The site on this anti-sigma factor antagonist from Bacillaceae posed a problem of mixed chemistry. Its helices and loops set aliphatic side chains close to acidic and basic ones, and covering such a surface means burying nonpolar area without stranding polar groups away from water. The binder was a 120-residue nanobody. Every structure here was modeled, so each effect on binding should be read as a prediction rather than a measurement.

Target sequence: MNISVKLLQESTRVKGDITGEIDAFTAPILREKLAEINVTENLYIELNLKDVSYMDSTGLGVFVGFYKSVNASNGHLELTGLSSRLKRLFDITGLGEIMDIRTASEEVKIDETV

Starting nanobody: QVQLQESGGGLVQAGGSLRLSCAASGSISSIAAIGWYRQAPGKQRELLASILSDGVTLYADSVKDRFTISRDNAKNTVYLQINSLKPEDTAVYYCNSALFRRDEDAPDYWGQGTQVTVSS

This is the structural model for those sequences.
Amino acid sequence: MNISVKLLQESTRVKGDITGEIDAFTAPILREKLAEINVTENLYIELNLKDVSYMDSTGLGVFVGFYKSVNASNGHLELTGLSSRLKRLFDITGLGEIMDIRTASEEVKIDETV
Amino acid sequence: QVQLQESGGGLVQAGGSLRLSCAASGSISSIAAIGWYRQAPGKQRELLASILSDGVTLYADSVKDRFTISRDNAKNTVYLQINSLKPEDTAVYYCNSALFRRDEDAPDYWGQGTQVTVSS
Repeated sequence: MNISVKLLQESTRVKGDITGEIDAFTAPILREKLAEINVTENLYIELNLKDVSYMDSTGLGVFVGFYKSVNASNGHLELTGLSSRLKRLFDITGLGEIMDIRTASEEVKIDETV
Repeated sequence: QVQLQESGGGLVQAGGSLRLSCAASGSISSIAAIGWYRQAPGKQRELLASILSDGVTLYADSVKDRFTISRDNAKNTVYLQINSLKPEDTAVYYCNSALFRRDEDAPDYWGQGTQVTVSS
């Protein structure tokens, strides 16, 4: 009810859309849903967090744990669509230096003035 | 408020090991993450390892084979075991803590650092 996880798995790709709040109450649901992914060598996993409104340290732990599992199987995990607030949570813990994390606006930066 | 103090640095020969300690004043269980960083002269501070409040750990690729982060909640202390040290590991090592709160900015706190010097 407070979290929705939709996964579409193909042979070499998984695309997921995560919606809601990720905290101690919803984290078990997210962990179980991610565990359904059959991680194999060269699997590319994109999890879109565009509609995640809140995340705490328990939520960070789920993604870090999943990253380690994917990396151990020679897959690749990308987190996309993060708000600037969620990105700051990864930045202040230093995890953004290690994990592949992208905000919605990071594809192009435009400086129109000097 | 949280105050952090690093210890355990020093001079060590290449191939040697050290255990660095980061002692926190206050309850470490309220801290969302504690990370170990280092900064060599003229370089930017870089993350080495992080441990979250639930015990999950993450390591930079450059050190994941040689460094181990761990936590002792009873002592409010986080450790960094650094093995197989190389001269390029010479730096000031810092610990950092971050708190996550639903309705406030997440503050972070840094220690003063401990020097690690690796001789060839």

Residues are numbered sequentially along each chain, without an antibody numbering scheme. Each variant was compared with the reference, meaning the best design up to that point. The first reference was the starting nanobody, which could not be placed reliably on the target.

The first variant combined L52R and D54W in CDR2 and was computed to be unfavorable. It added a positive charge, removed a negative one and introduced a large aromatic ring. Neither it nor the reference had a dependable binding mode, so no contact could explain the difference.

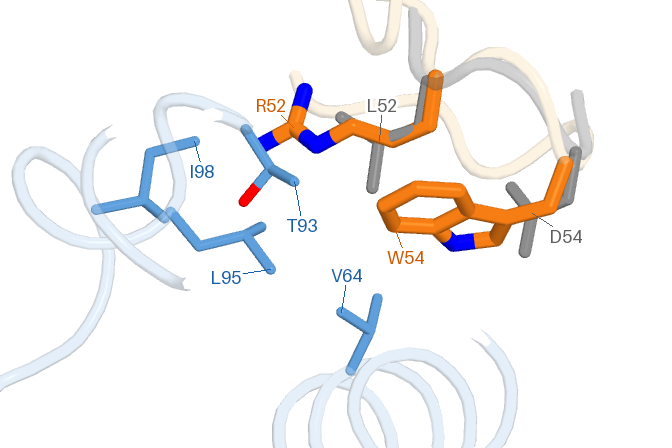
L52R and D54W near target Val64, Thr93, Leu95 and Ile98, with the old binder laid onto the new pose, old side chains in gray, new ones in orange and target residues in blue. Dashes in these pictures mark polar contacts in a single prediction; some don't hold up in repeat predictions, and the text doesn't count them.

S53I with L58H, also in CDR2, left predicted binding essentially unchanged. One position became more hydrophobic and the other more polar, but the nanobody's placement remained uncertain. The starting design stayed as the reference.

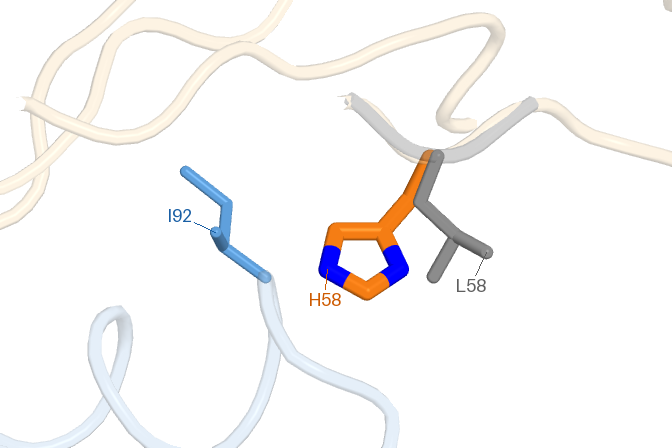
L58H and target Ile92, with the old binder superposed on the new pose.

A106P and D108G in CDR3 were predicted to stabilize the complex. A credible pose emerged, with the nanobody's Pro106 resting against the target's helical Arg88, Leu89 and Ile92, while Gly108 made no lasting contact. Proline offers a compact nonpolar ring and restricts the backbone, and glycine may have let the loop turn more easily. Their contributions could not be separated, and both were carried forward.

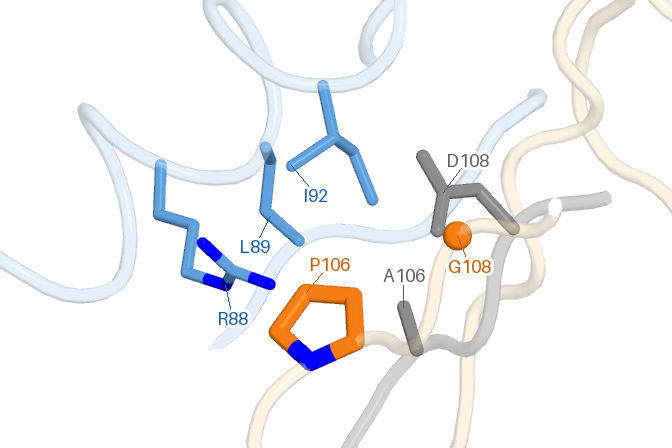
A106P and D108G, shown with target Arg88, Leu89 and Ile92.

Pairing V56W in CDR2 with the reversion P106A in CDR3 was predicted to weaken binding greatly. In the reference, the nanobody's Val56 lay against target Val64, and Pro106 against Arg88, Leu89 and Ile92. The variant no longer docked reliably. Losing the proline was a plausible cause, but so was forcing tryptophan into a space that had held valine.

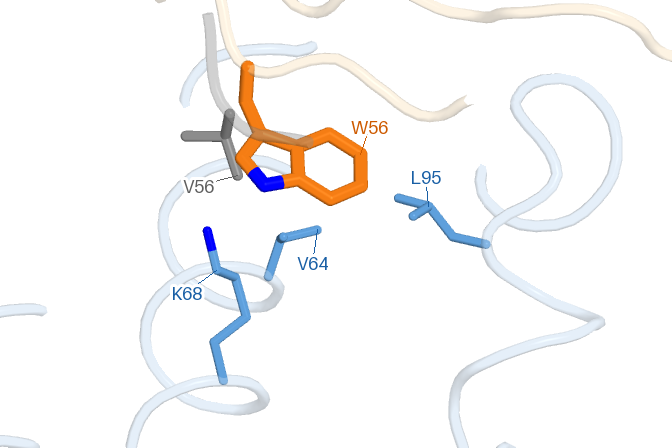
V56W beside target Val64, Lys68 and Leu95.

S53F in CDR2 and L99H in CDR3 were computed to be strongly unfavorable. The nanobody's Ser53 had formed a hydrogen bond with target Ser57, whereas Leu99 only grazed target Ile92. Phenylalanine is much larger than serine and cannot make that side-chain bond, which may have contributed, although the variant's pose was too uncertain to tell.

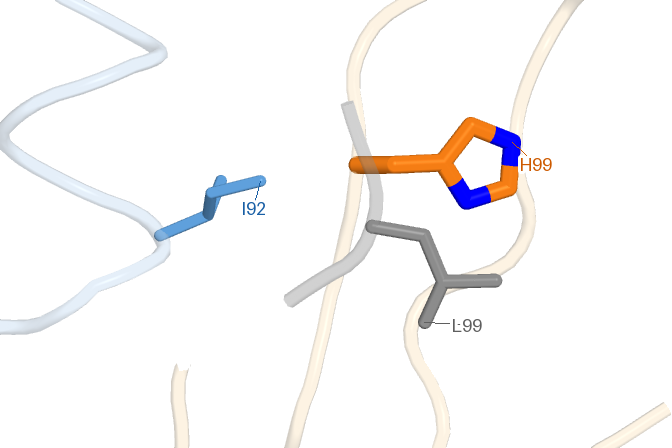
L99H and target Ile92, with the variant superposed on the earlier design's pose.

D54G in CDR2 together with F100E in CDR3 was predicted to strengthen binding substantially. The nanobody's Asp54 had merely brushed target Gly61, and Gly54 made no persistent contact. Phe100 had lain against target Asp56, Ser57, Leu60, Leu89, Ile92 and Thr93. Glu100 gave up that packing and instead hydrogen-bonded to both the side chain and backbone of Ser57, while the nanobody's Asp105 came against target Arg88.

Ser57 lies near the start of a helix, where exposed backbone amides often welcome a carboxylate. That may have offset the like charge of neighboring target Asp56, though removing the nanobody's Asp54 could also have helped. This variant became the reference.

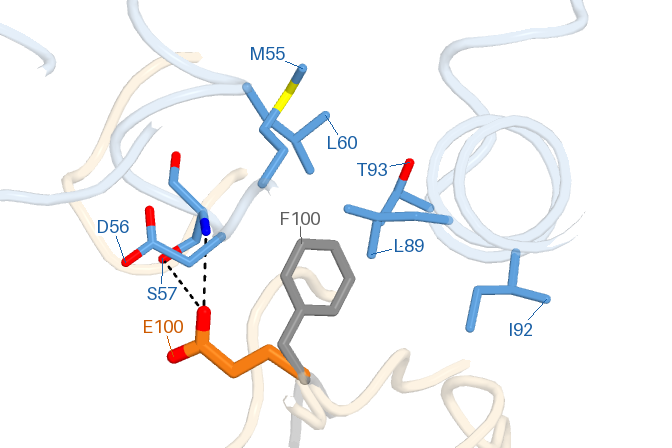
F100E among target Met55, Asp56, Ser57, Leu60, Leu89, Ile92 and Thr93.

With S50Y in CDR2 and D105N in CDR3, the complex was predicted to be severely destabilized. The nanobody's Ser50 had hydrogen-bonded to the backbone of target Thr93, and Asp105 had sat against target Arg88. No trustworthy pose remained. Tyrosine places its hydroxyl much farther out than serine does, and asparagine removes a negative charge beside an arginine, so either could have been costly.

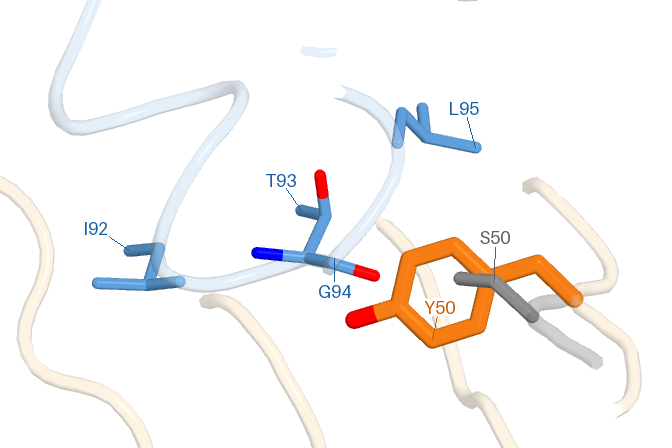
S50Y next to target Ile92, Thr93, Gly94 and Leu95.

The variant carrying Y59L in CDR2 and R102S in CDR3 was computed to be highly unfavorable. Nanobody position 59 skimmed target Ile98 with either side chain. Arg102, however, had formed salt bridges with target Glu21 and Asp23 and leaned on Tyr54, while Ser102 barely reached Tyr54 and Arg85. The nanobody's Pro106 also lost contact with target Leu89. The missing charge pairing was the likeliest explanation, though it was not tested alone.

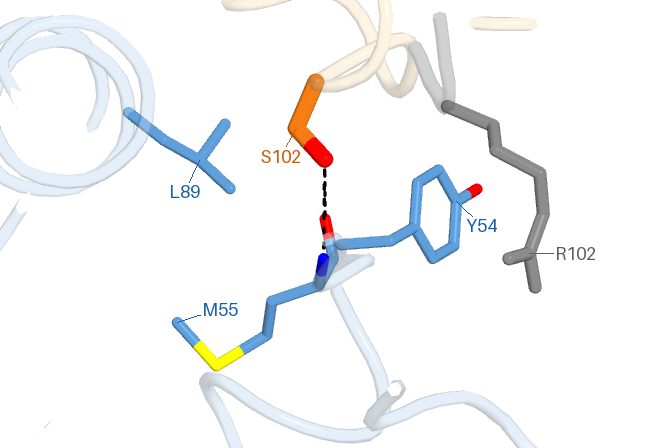
R102S near target Tyr54, Met55 and Leu89, with the old binder overlaid on the new pose.

A33K in CDR1 plus D105Q in CDR3 was predicted to weaken binding sharply. The nanobody's Ala33 had fitted against target Thr93 and Asp105 against Arg88, and without them the model could not settle on a pose. Lysine put length and charge where a methyl group had sufficed. Glutamine, like asparagine earlier, neutralized position 105, but both arrived alongside another potentially disruptive substitution.

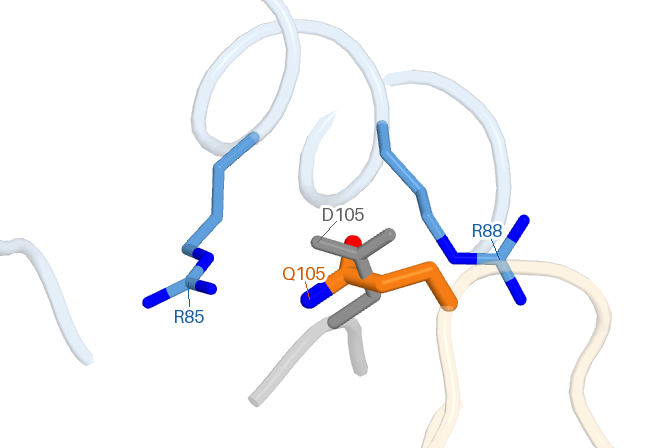
D105Q with target Arg85 and Arg88, the variant being overlaid on the earlier design's pose.

A32K in CDR1 and L58F in CDR2 were predicted to destabilize the complex markedly. The nanobody's Lys32 made fuller contact with target Ser57 than alanine had, and Val56 reached target Gly61. Leu58 had nestled among target Val64, Tyr67, Leu95, Ile98 and Met99, whereas Phe58 lost Tyr67 and Met99 and picked up Gly94. A flat ring may have fitted this patch less well than branched leucine, or the new lysine may have been poorly solvated.

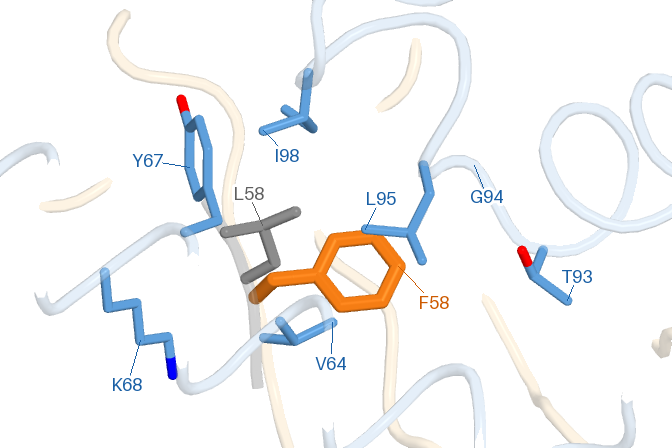
L58F amid target Val64, Tyr67, Lys68, Gly94, Leu95 and Ile98.

Two CDR3 substitutions, L99K and R102F, were together computed to be very unfavorable. Lys99 lost leucine's marginal contact with target Ile92. Phe102 lay against target Arg85 and Leu89, leaving behind arginine's interactions with Glu21, Asp23 and Tyr54. Elsewhere in the loop, Asp103 met target Arg85 and Pro107 replaced Asp105 against Arg88, while Pro106 left Leu89. As with serine at position 102, the result suggested that the salt bridges were hard to replace.

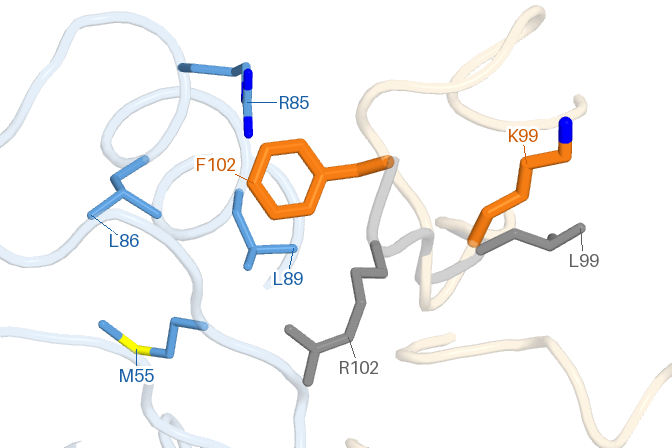
R102F and L99K near target Met55, Arg85, Leu86 and Leu89, with the old binder laid onto the new pose.

A large weakening of binding was predicted for E100L with P106V, both in CDR3. Leu100 contacted target Tyr54, Met55, Asp56 and Leu89 but could not keep glutamate's hydrogen bonds to Ser57. Val106 retained a backbone hydrogen bond to target Arg88 and contact with Leu89 and Ile92, yet both it and the nanobody's Asp105 stopped packing against Arg88. A new backbone bond from the nanobody's Arg101 to target Arg85 did not compensate. Since phenylalanine had also appeared in a poorer design, position 100 seemed to prefer hydrogen bonding to hydrophobic bulk.

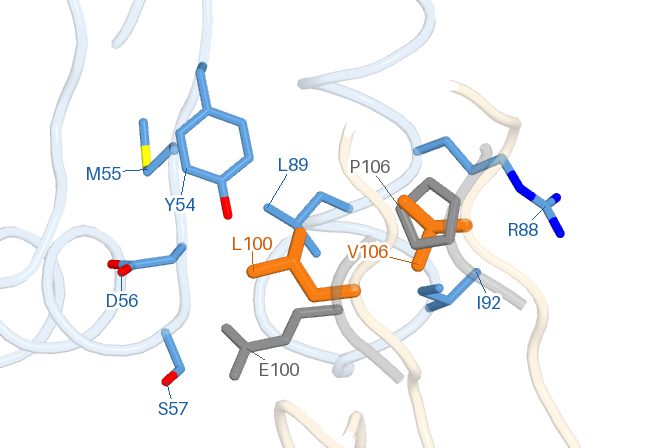
E100L and P106V with target Tyr54, Asp56, Ser57, Arg88, Leu89 and Ile92.

Y59W in CDR2 and A98N in CDR3 were computed to be decidedly unfavorable. Trp59 remained peripheral, just touching target Lys68 and Ile98. Ala98 had sat against target Ile92 and Thr93, while Asn98 kept only Ile92. The nanobody's Val56 gained target Gly61, and Pro106 lost Leu89. A larger, polar amide may have suited the space poorly, although the tryptophan could not be ruled out.

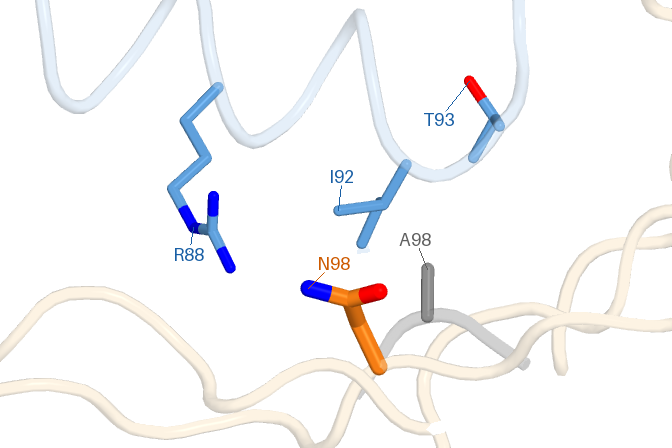
A98N beside target Arg88, Ile92 and Thr93.

A33E in CDR1, combined with R101Q in CDR3, was predicted to destabilize the complex considerably. The nanobody adopted a different pose, in which Glu33 made a backbone hydrogen bond with target Ser57 in place of alanine's contact with Thr93. Gln101 lost arginine's faint contact with target Tyr54. Variants with either charge at position 33 had now fared badly, consistent with a space suited to a small, neutral residue.

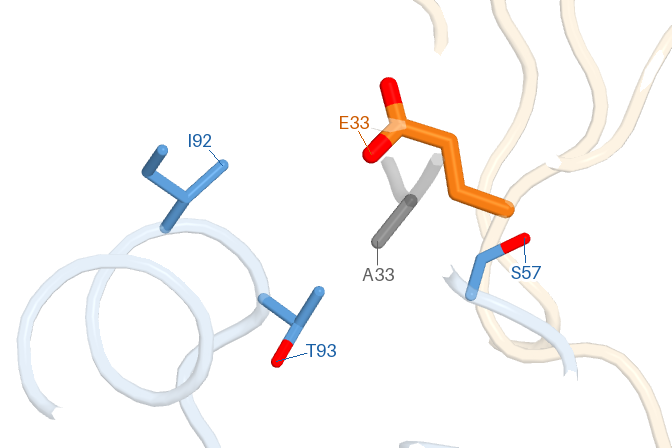
A33E shown with target Ser57, Ile92 and Thr93.

The CDR2 pair L52F and V56I was predicted to weaken binding by a wide margin. Phe52 kept leucine's contact with target Leu60 and extended to Val64 and Leu95, while Ile56 stayed on Val64. The nanobody's Leu58 lost target Leu95 and gained Lys68, and Ala32 moved against Ser57. The added bulk may have pushed Leu58 out of its best position, so broader contact at one residue need not have meant a better overall fit.

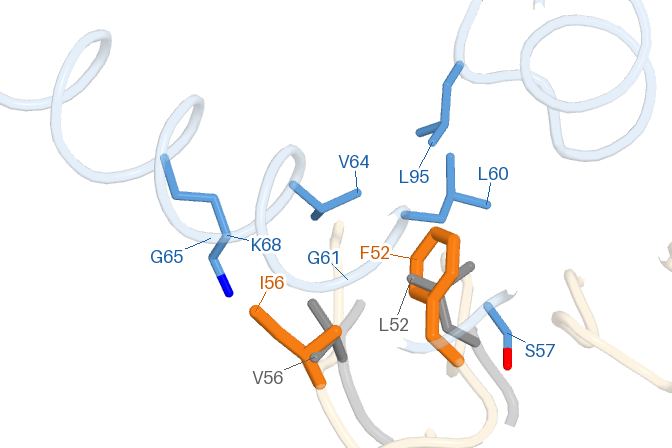
L52F and V56I near target Leu60, Val64, Lys68 and Leu95.

L52D and L58Y, again in CDR2, were computed to be strongly unfavorable. The two leucines had covered target Leu60 and the patch around Val64, Tyr67, Leu95, Ile98 and Met99. Without them, the binding mode became indeterminate. Burying aspartate against leucine would carry a desolvation cost, and tyrosine may have shared phenylalanine's apparent shape mismatch at position 58.

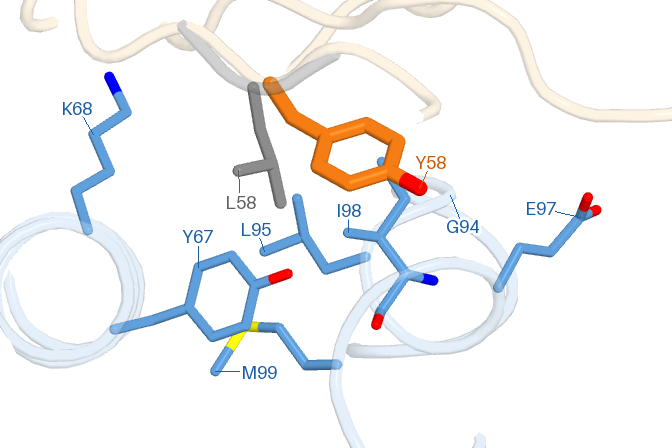
L58Y with target Tyr67, Lys68, Leu95, Ile98 and Met99, the variant being laid onto the earlier design's pose.

S30G and I34M in CDR1 were predicted to strengthen binding. Neither position touched the target consistently before or after, but the nanobody's Asn96 gained a hydrogen bond to the backbone of target Ile92. The effect was presumably indirect, perhaps through loop conformation or internal packing, and the contacts did not reveal which substitution mattered. Both were retained.

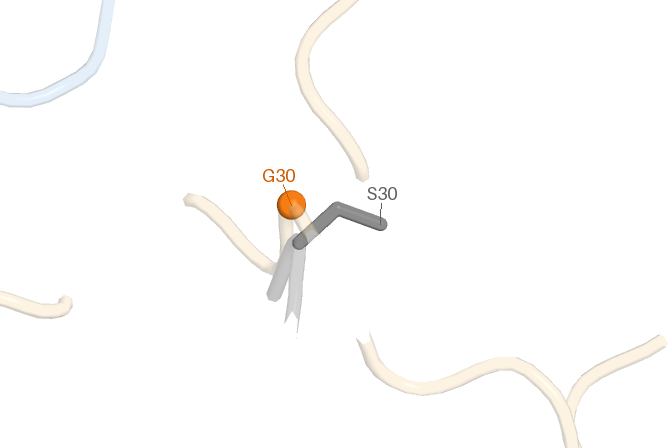
S30G, with no target residue close enough to be drawn.

This last reference was the best design overall, carrying S30G, I34M, D54G, F100E, A106P and D108G. It had a confidently modeled interface and was predicted to bind far more strongly than the starting nanobody.

Final nanobody: QVQLQESGGGLVQAGGSLRLSCAASGSISGIAAMGWYRQAPGKQRELLASILSGGVTLYADSVKDRFTISRDNAKNTVYLQINSLKPEDTAVYYCNSALERRDEDPPGYWGQGTQVTVSS

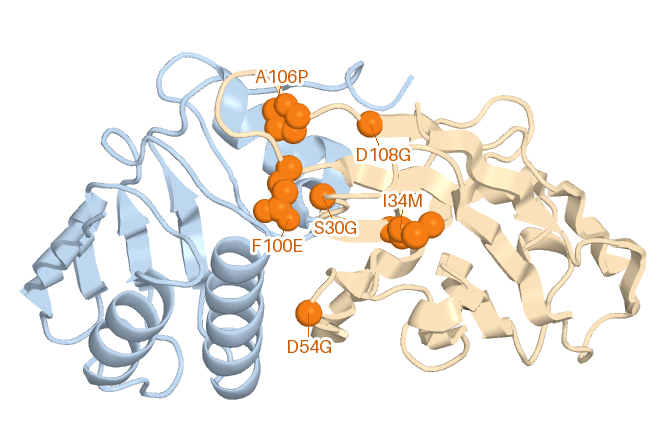
The whole final complex, with the target in pale blue, the binder in pale orange and side chains that differ from the start as orange spheres.

For this target, the predictions favored moderately sized aliphatic residues in CDR2: Leu52 on target Leu60, Val56 on Val64, and Leu58 among Val64, Tyr67, Leu95 and Ile98. They favored small side chains near target Ile92 and Thr93, supplied by Ala33, Ala98 and the hydrogen-bonding Ser50, and another serine at position 53 to pair with target Ser57. In the final model, the nanobody's Asn96 and framework Tyr37 bonded to the backbone of target Ile92 and Gly94, respectively, while framework Leu47 covered Gly94, Glu97 and Ile98. Those three nanobody positions were never varied.

In CDR3, the preferred design offered Glu100 to the side chain and backbone of target Ser57, Arg102 to Glu21 and Tyr54, Asp105 to Arg85 as a salt bridge, and Pro106 to Arg88 and Leu89. Because substitutions always came in pairs, each individual preference remained an inference. Taken together, the predictions argued against aromatic bulk at nanobody positions 50, 52, 53, 56 and 58, against charge at 33 and 52, and against giving up the charged side chains at 100, 102 and 105.